# Mutating a minibinder against a ParB/Sulfiredoxin domain-containing protein

Our target was a bacterial ParB/Sulfiredoxin domain-containing protein.

Target sequence: MSKKYIELPVKDWPNFEMSWDLTASAQHFSDDGISQDDFSLAYKEPLLIAWVKMHELDNALYGHSIRKKEEIWSIGCKDKVAKVIAYCVENKQMTPAHIQPHKSLNAITIIGGNHRLAVCRALELEIIPVLIERIYENDLKNIINVDRVEEAI

Starting binder sequence: MEREYRISDKILAKVVLFEGYARVKVYYVKDDGTIERLIRSFNIYDPNISFETVRELLKDMFPSLELR

Predicted structure:
Amino acid sequence: MSKKYIELPVKDWPNFEMSWDLTASAQHFSDDGISQDDFSLAYKEPLLIAWVKMHELDNALYGHSIRKKEEIWSIGCKDKVAKVIAYCVENKQMTPAHIQPHKSLNAITIIGGNHRLAVCRALELEIIPVLIERIYENDLKNIINVDRVEEAI
Amino acid sequence: MEREYRISDKILAKVVLFEGYARVKVYYVKDDGTIERLIRSFNIYDPNISFETVRELLKDMFPSLELR
């Protein structure tokens, strides 16, 4: 089903809106291959939801982590991009990407959700939610402007 | 190409380099060195990615995992 989106130009994508799953129980889906049980052992409390401007996040990403709109099919896994599109077309809720700020580098890495961020970027969304550990909230705020922070549902 | 990094007494990272990205898997390990549990799995996308770059990022990441 998702294969029909592979290499489809952004202008030809079906109309859909990103709908976000902000629950704590879904957060493990952002970390590829991590079960809910393993996620709970790795993170002793739910990750916070930070609402950030997409362009500020992109400017702070470490190295060439950014997938520009025109690069969406060139870098990464095409199957994963297509699955994100299909998921959104089916009106399903998407877990936010998981990020980690690095104070020593004044930069941000993407722990999980590269392909959903690539779709957000292609759609030119202005403000998106991301997941961060509570211990990194202040570090993130020192790198980019955070619109708001909230607890997972 | 694959390398292992012992980040701390209890944390081991396994890193595989591909063209344009690194795949990183991070594990808790038991006292005898055997893998107990996978705790993180992610990719770092960078056309100039190297083992040294990944090692520096991992050092920065893991103070948070050792805080309790």

Every structure and every effect on binding that you will meet here was computed rather than measured.

## Round 1: R68Q

We began at the binder's tail with R68Q, replacing an arginine that had no lasting contact with the target. Benchmarked against the starting sequence, our first working design, the variant ranked about equally for predicted binding. Glutamine found no steady partner either, so the charge here seemed dispensable.

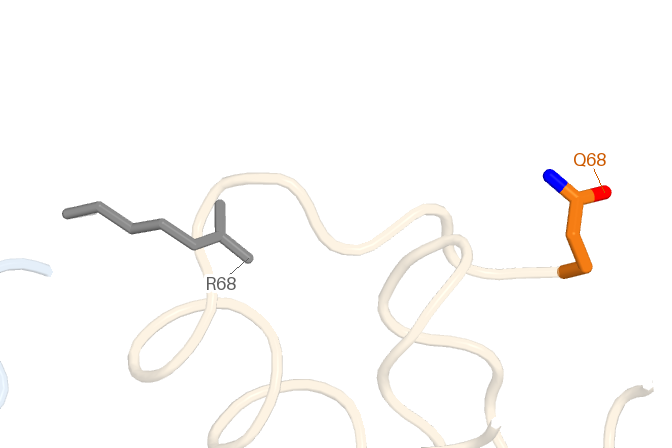
R68Q, with the old binder overlaid on the new pose, the old side chain gray and the new orange; target residues, blue in these close-ups, are too distant to appear. These views use one predicted model apiece and draw its polar contacts as dashes; the text goes by what most predictions agree on, which may be fewer bonds.

## Round 2: R68M

R68M put a hydrophobic side chain in place of that same unengaged arginine. With this mutation, the binder was predicted to bind about equally well. Methionine also stayed free of the target, which probably explains why its chemistry mattered so little.

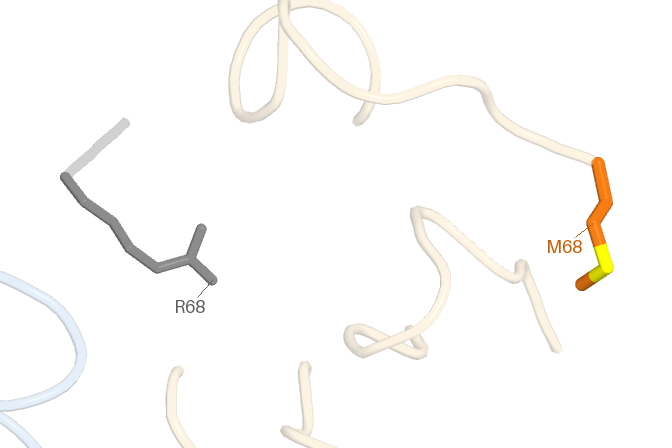
R68M, with the old binder overlaid on the new pose and no target residue near enough to draw.

## Round 3: R37G, L38V and D46S

Next came R37G, L38V and D46S together. On the binder's fourth strand, R37 had rested against target D38 and L41, forming a salt bridge with the aspartate, and L38 had leaned on target I34. In a binder loop, D46 had grazed target Y62 and H64.

Predicted binding remained comparable, and we kept the working design. G37 only brushed target D38, while V38 held on to I34 and added a backbone hydrogen bond to D38. S46 skimmed target Y62, G63 and H64, and binder Y28 gained a hydrogen bond to the backbone of target L41. Gains may have offset losses.

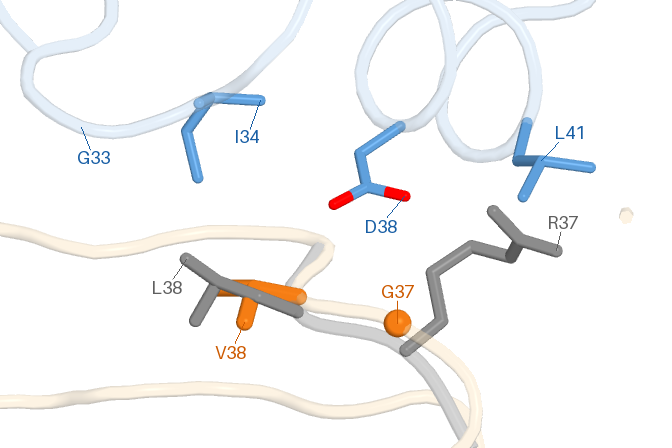
L38V and R37G beside target G33, I34, D38 and L41.

## Round 4: L38N

L38N swapped the leucine lying against target I34 for a polar residue. Set against the working design, it ranked about level for predicted binding. Asparagine made only glancing contact with target I34 and D38, and binder R40 lost its salt bridge to target E133. Apparently neither the leucine's packing nor that bridge was essential here.

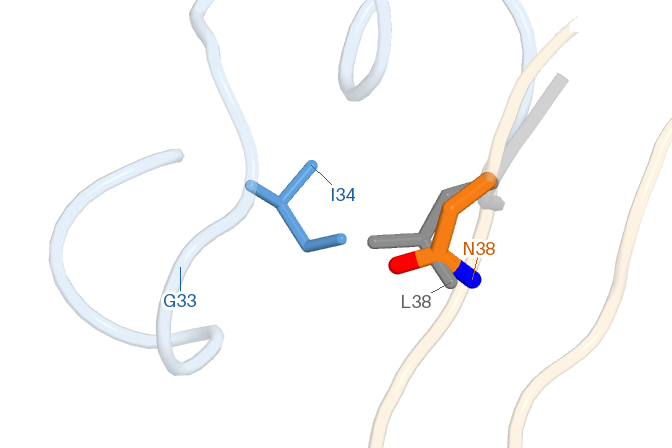
L38N near target G33 and I34.

## Round 5: Y45V, L57I and D60E

Here we had Y45V, L57I and D60E. Binder Y45, on the fourth strand, had touched target N114. On the binder's helix, L57 had nestled among target Y62, H102, L105 and T109, while D60 had hydrogen-bonded to H102 and S104.

With these mutations, the binder was expected to bind worse, and we left them behind. No reliable pose emerged, so there were no new contacts to read. Losing a ring, moving a branch point or lengthening an acid could each spoil a close fit, but we could not tell which mattered.

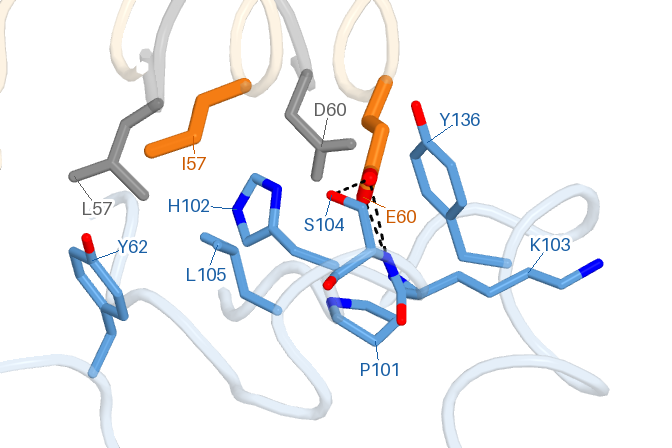
D60E and L57I with target residues including Y62, H102, S104 and L105.

## Round 6: R37I

R37I replaced the arginine that lay against target D38 and L41 and paired with the aspartate's charge. Modelled binding afterwards remained comparable. Isoleucine kept both packing contacts without the salt bridge, suggesting that the charge pair contributed little.

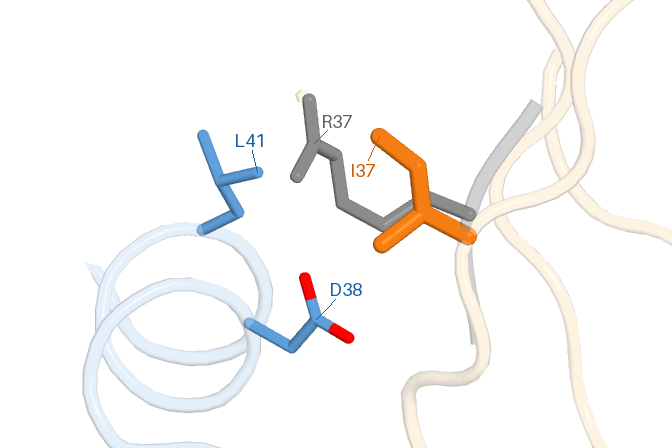
R37I beside target D38 and L41.

## Round 7: S41Y

S41Y put a large ring on the binder's fourth strand, where serine had just reached target D32, I34 and I111. Compared with the working design, the variant ranked about equally for predicted binding. Tyrosine brushed the same residues, and binder L38 came away from target I34. The added bulk seemingly found no pocket to fill.

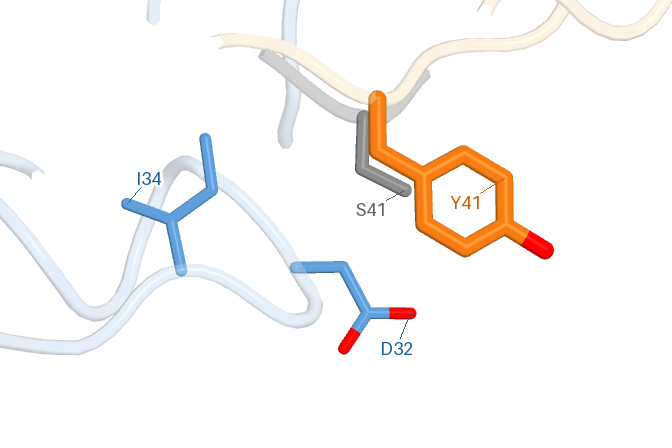
S41Y near target D32 and I34.

## Round 8: Y45N, T53Q and D60K

We then came to Y45N, T53Q and D60K. Binder Y45 had met target N114, T53 on the helix had rested on target Y62, and D60 had bonded to target H102 and S104.

With this trio, the binder was predicted to bind worse, and the working design stood. The complex could not be modelled with confidence. Notice that this round and round 5 both altered Y45 and D60. That hinted that the ring or the short acid mattered, though neither was tested alone.

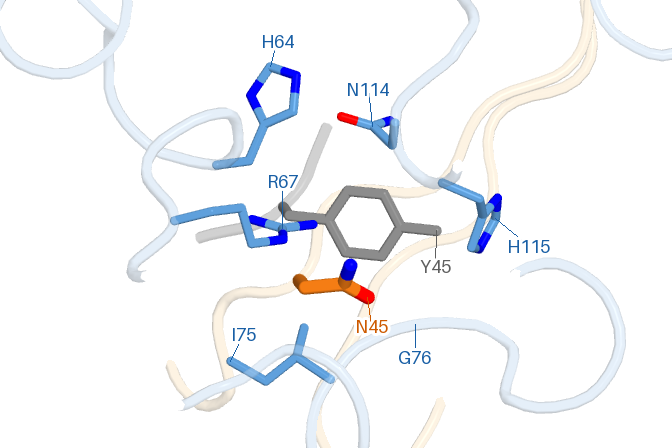
Y45N with target residues including I75, G76, N114 and H115.

## Round 9: D46N

D46N neutralized the binder's loop aspartate, which had lightly touched target Y62 and H64. Computed binding stayed much the same. Asparagine settled against target Y62 and G63, but binder M61 stopped packing against target H102, so one contact may have been traded for another.

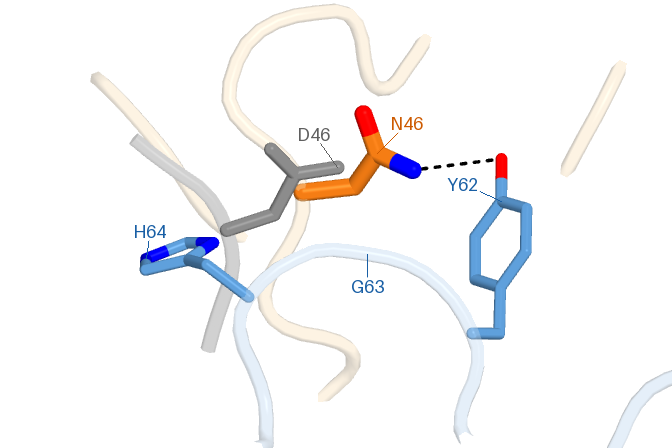
D46N beside target Y62, G63 and H64.

## Round 10: L38V, D46S and S64N

This round combined L38V, D46S and S64N. Binder L38 had contacted target I34, D46 had skimmed target Y62 and H64, and S64, in a loop, had no regular partner. Benchmarked against the working design, the combination ranked about equally for predicted binding.

Neither V38 nor N64 engaged the target steadily, and S46 only grazed target G63. Binder I39 left target A42, and binder M61 lost a backbone hydrogen bond to target Y136. Those contacts, it appeared, could be spared.

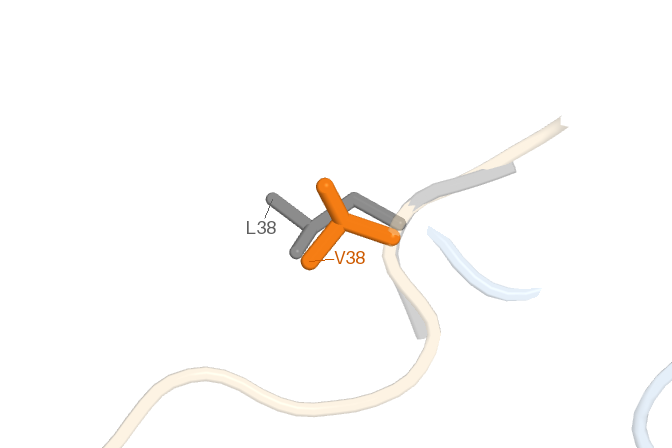
L38V, with the old binder overlaid on the new pose and no target residue within drawing range.

## Round 11: R68K

R68K kept a positive charge at the binder's tail, where arginine had held nothing consistently. With lysine there, the binder was expected to bind about equally well. It made no lasting contact, like glutamine and methionine before it, so this position probably lay outside the interface.

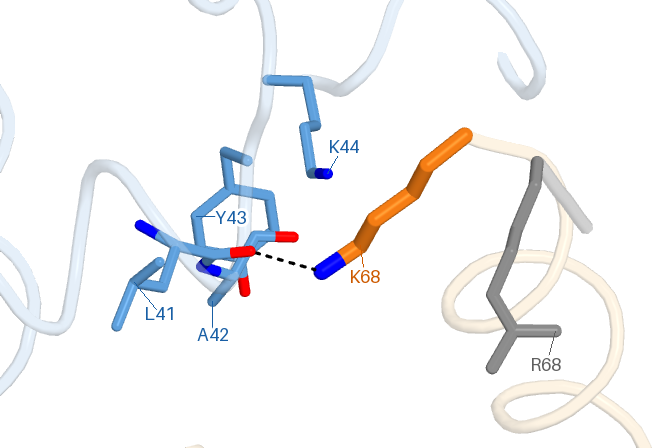
R68K with target L41, A42, Y43 and K44.

## Round 12: I39V

I39V shortened the fourth-strand isoleucine that sat against target A42. Predicted binding after the mutation remained comparable. Valine just brushed target I34 and A42, which suggested that this small hydrophobic contact carried little weight. Our working design was still the starting sequence.

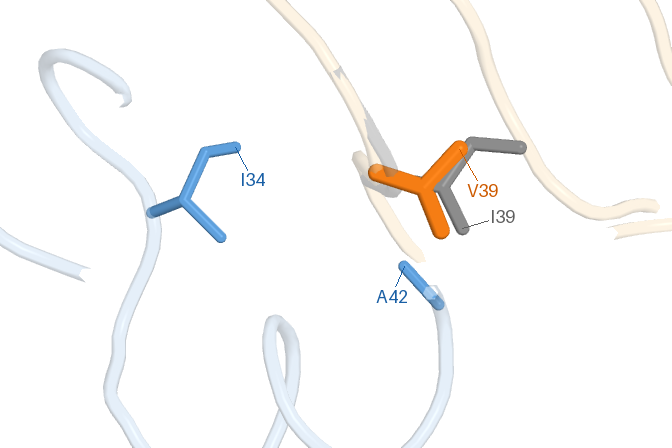
I39V near target I34 and A42.

## Round 13: T53M

T53M changed the helix threonine resting on target Y62. Measured against nothing more than the computed working design, the variant ranked far higher for predicted binding, and it became the new working design.

M53 made a backbone hydrogen bond to target Y62. Nearby, binder Y45 gained packing against target I75, and D46 against target G63. Elsewhere, binder I39, R40 and M61 gave up packing on target A42, Y43 and Q100, respectively. Methionine is flexible and suits helices better than threonine, so it may have let the binder settle more snugly against the target's Y62 loop.

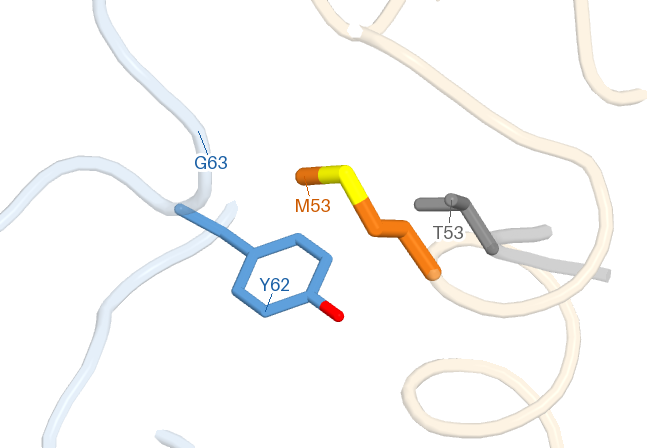
T53M beside target Y62 and G63.

## Round 14: D46S

D46S now came on its own, replacing a binder aspartate that pressed against target G63. With this mutation, the binder was predicted to bind better, and we carried it forward.

Serine kept that contact and added a hydrogen bond to G63's backbone. A small hydroxyl plausibly suited such a close approach, since it can donate a hydrogen bond where a carboxylate cannot. In rounds 3 and 10, the same serine had only grazed G63 and brought no overall gain, so its benefit may have depended on M53, or been masked by the accompanying mutations.

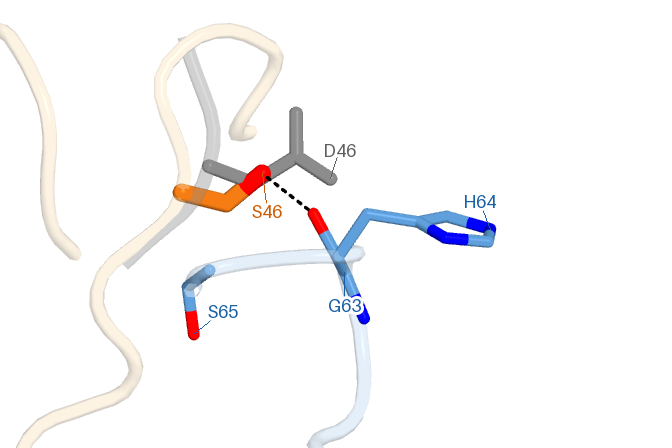
D46S beside target G63, H64 and S65.

## Round 15: I39V, R40H and N43A

I39V, R40H and N43A all fell on the binder's fourth strand. In the working design, I39 had brushed target I34, and N43 had brushed target I110 and N114. R40 had hydrogen-bonded to target Y43 and Q100, lain against I111 and formed a salt bridge with E133.

Predicted binding deteriorated sharply, and we dropped the set. No dependable pose was found. Since I39V had been tolerated earlier, suspicion fell on the other mutations, especially R40H: histidine is shorter than arginine and mostly uncharged. Still, N43A could have contributed.

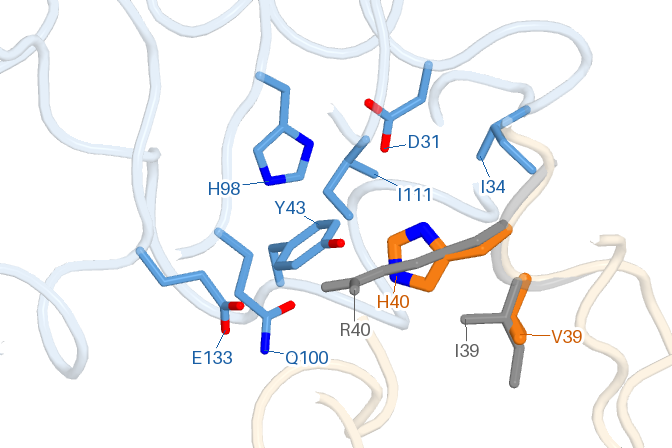
R40H and I39V, overlaid on the earlier design's pose, with target residues including I34, Y43, Q100, I111 and E133.

## Round 16: R37K, R40E and M53Q

Next were R37K, R40E and M53Q. Binder R37 had leaned on target D38 and L41, R40 had engaged target Y43, Q100, I111 and E133, and M53 had packed and bonded with target Y62. Against the working design, this variant ranked far lower for predicted binding, and we set it aside.

Again we had no trustworthy pose. Position 37 had accepted bigger changes, so the likelier causes were an acid facing target E133, the loss of methionine, or both.

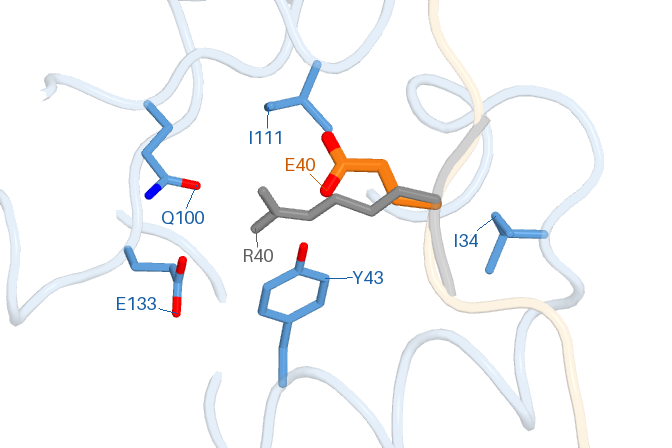
R40E, overlaid on the earlier design's pose, with target I34, Y43, Q100, I111 and E133.

## Round 17: V16S, F18E and L38V

This round brought V16S, F18E and L38V. On the binder's second strand, V16 and F18 had no sustained target contact, while L38 had rested on target I34. With these mutations, the binder was expected to bind better, and the variant became our working design.

S16 and E18 also stayed off the target. V38 kept its contact with target I34 and added a backbone hydrogen bond to D38. Binder S41 now met target G33, D60 bonded to the backbone of target S104, and M61 exchanged a backbone hydrogen bond to target Q100 for packing against it. Valine suits strands, but L38V had appeared in two neutral combinations, one with that same D38 bond. The contacts therefore did not settle which mutation helped.

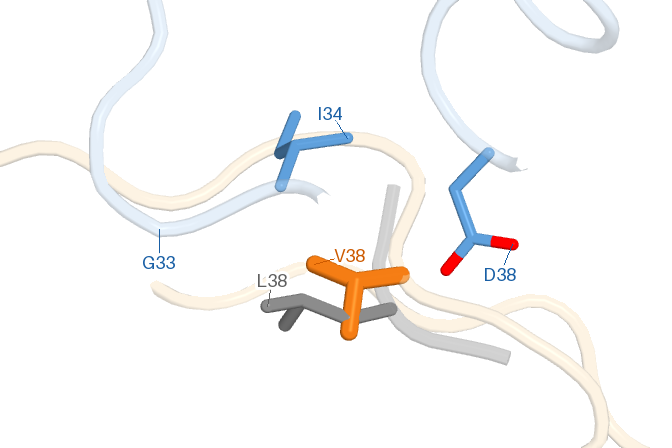
L38V beside target G33, I34 and D38.

## What this target wants from a binder

The best design overall carried V16S, F18E, L38V, D46S and T53M. Its predicted binding ranked far above the start, and its interface was modelled with confidence.

Final binder sequence: MEREYRISDKILAKVSLEEGYARVKVYYVKDDGTIERVIRSFNIYSPNISFEMVRELLKDMFPSLELR

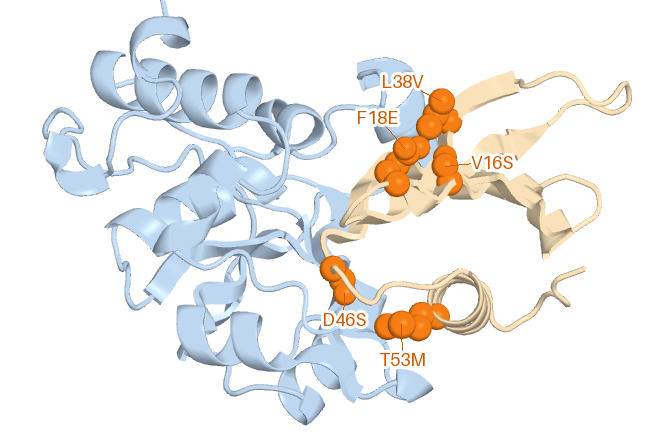
The final complex, with the target pale blue, the binder pale orange and the side chains changed from the start as orange spheres.

So what should you take away? The predictions most clearly favored methionine at binder position 53, against target Y62, and, with that in place, a small serine at 46, bonding to the backbone of target G63.

On the fourth strand, they favored keeping a long, positive R40 to reach target Y43, Q100 and E133, and an aromatic Y45 against target I75, G76 and N114. On the helix, they favored a hydrophobic L57 among target Y62, H102, L105 and T109, and a short, acidic D60 bonding to H102 and S104. These preferences were less certain, because those residues only ever changed in groups. Binder F42 on target I111, and M61 on target Q100, added hydrophobic packing but were never varied.

The predictions argued against the combinations that replaced R40, or Y45 and D60 together, all of which left the pose uncertain. They offered little reward for bulk at binder position 41 or for varying the tail, and they left considerable freedom at positions 37 to 39.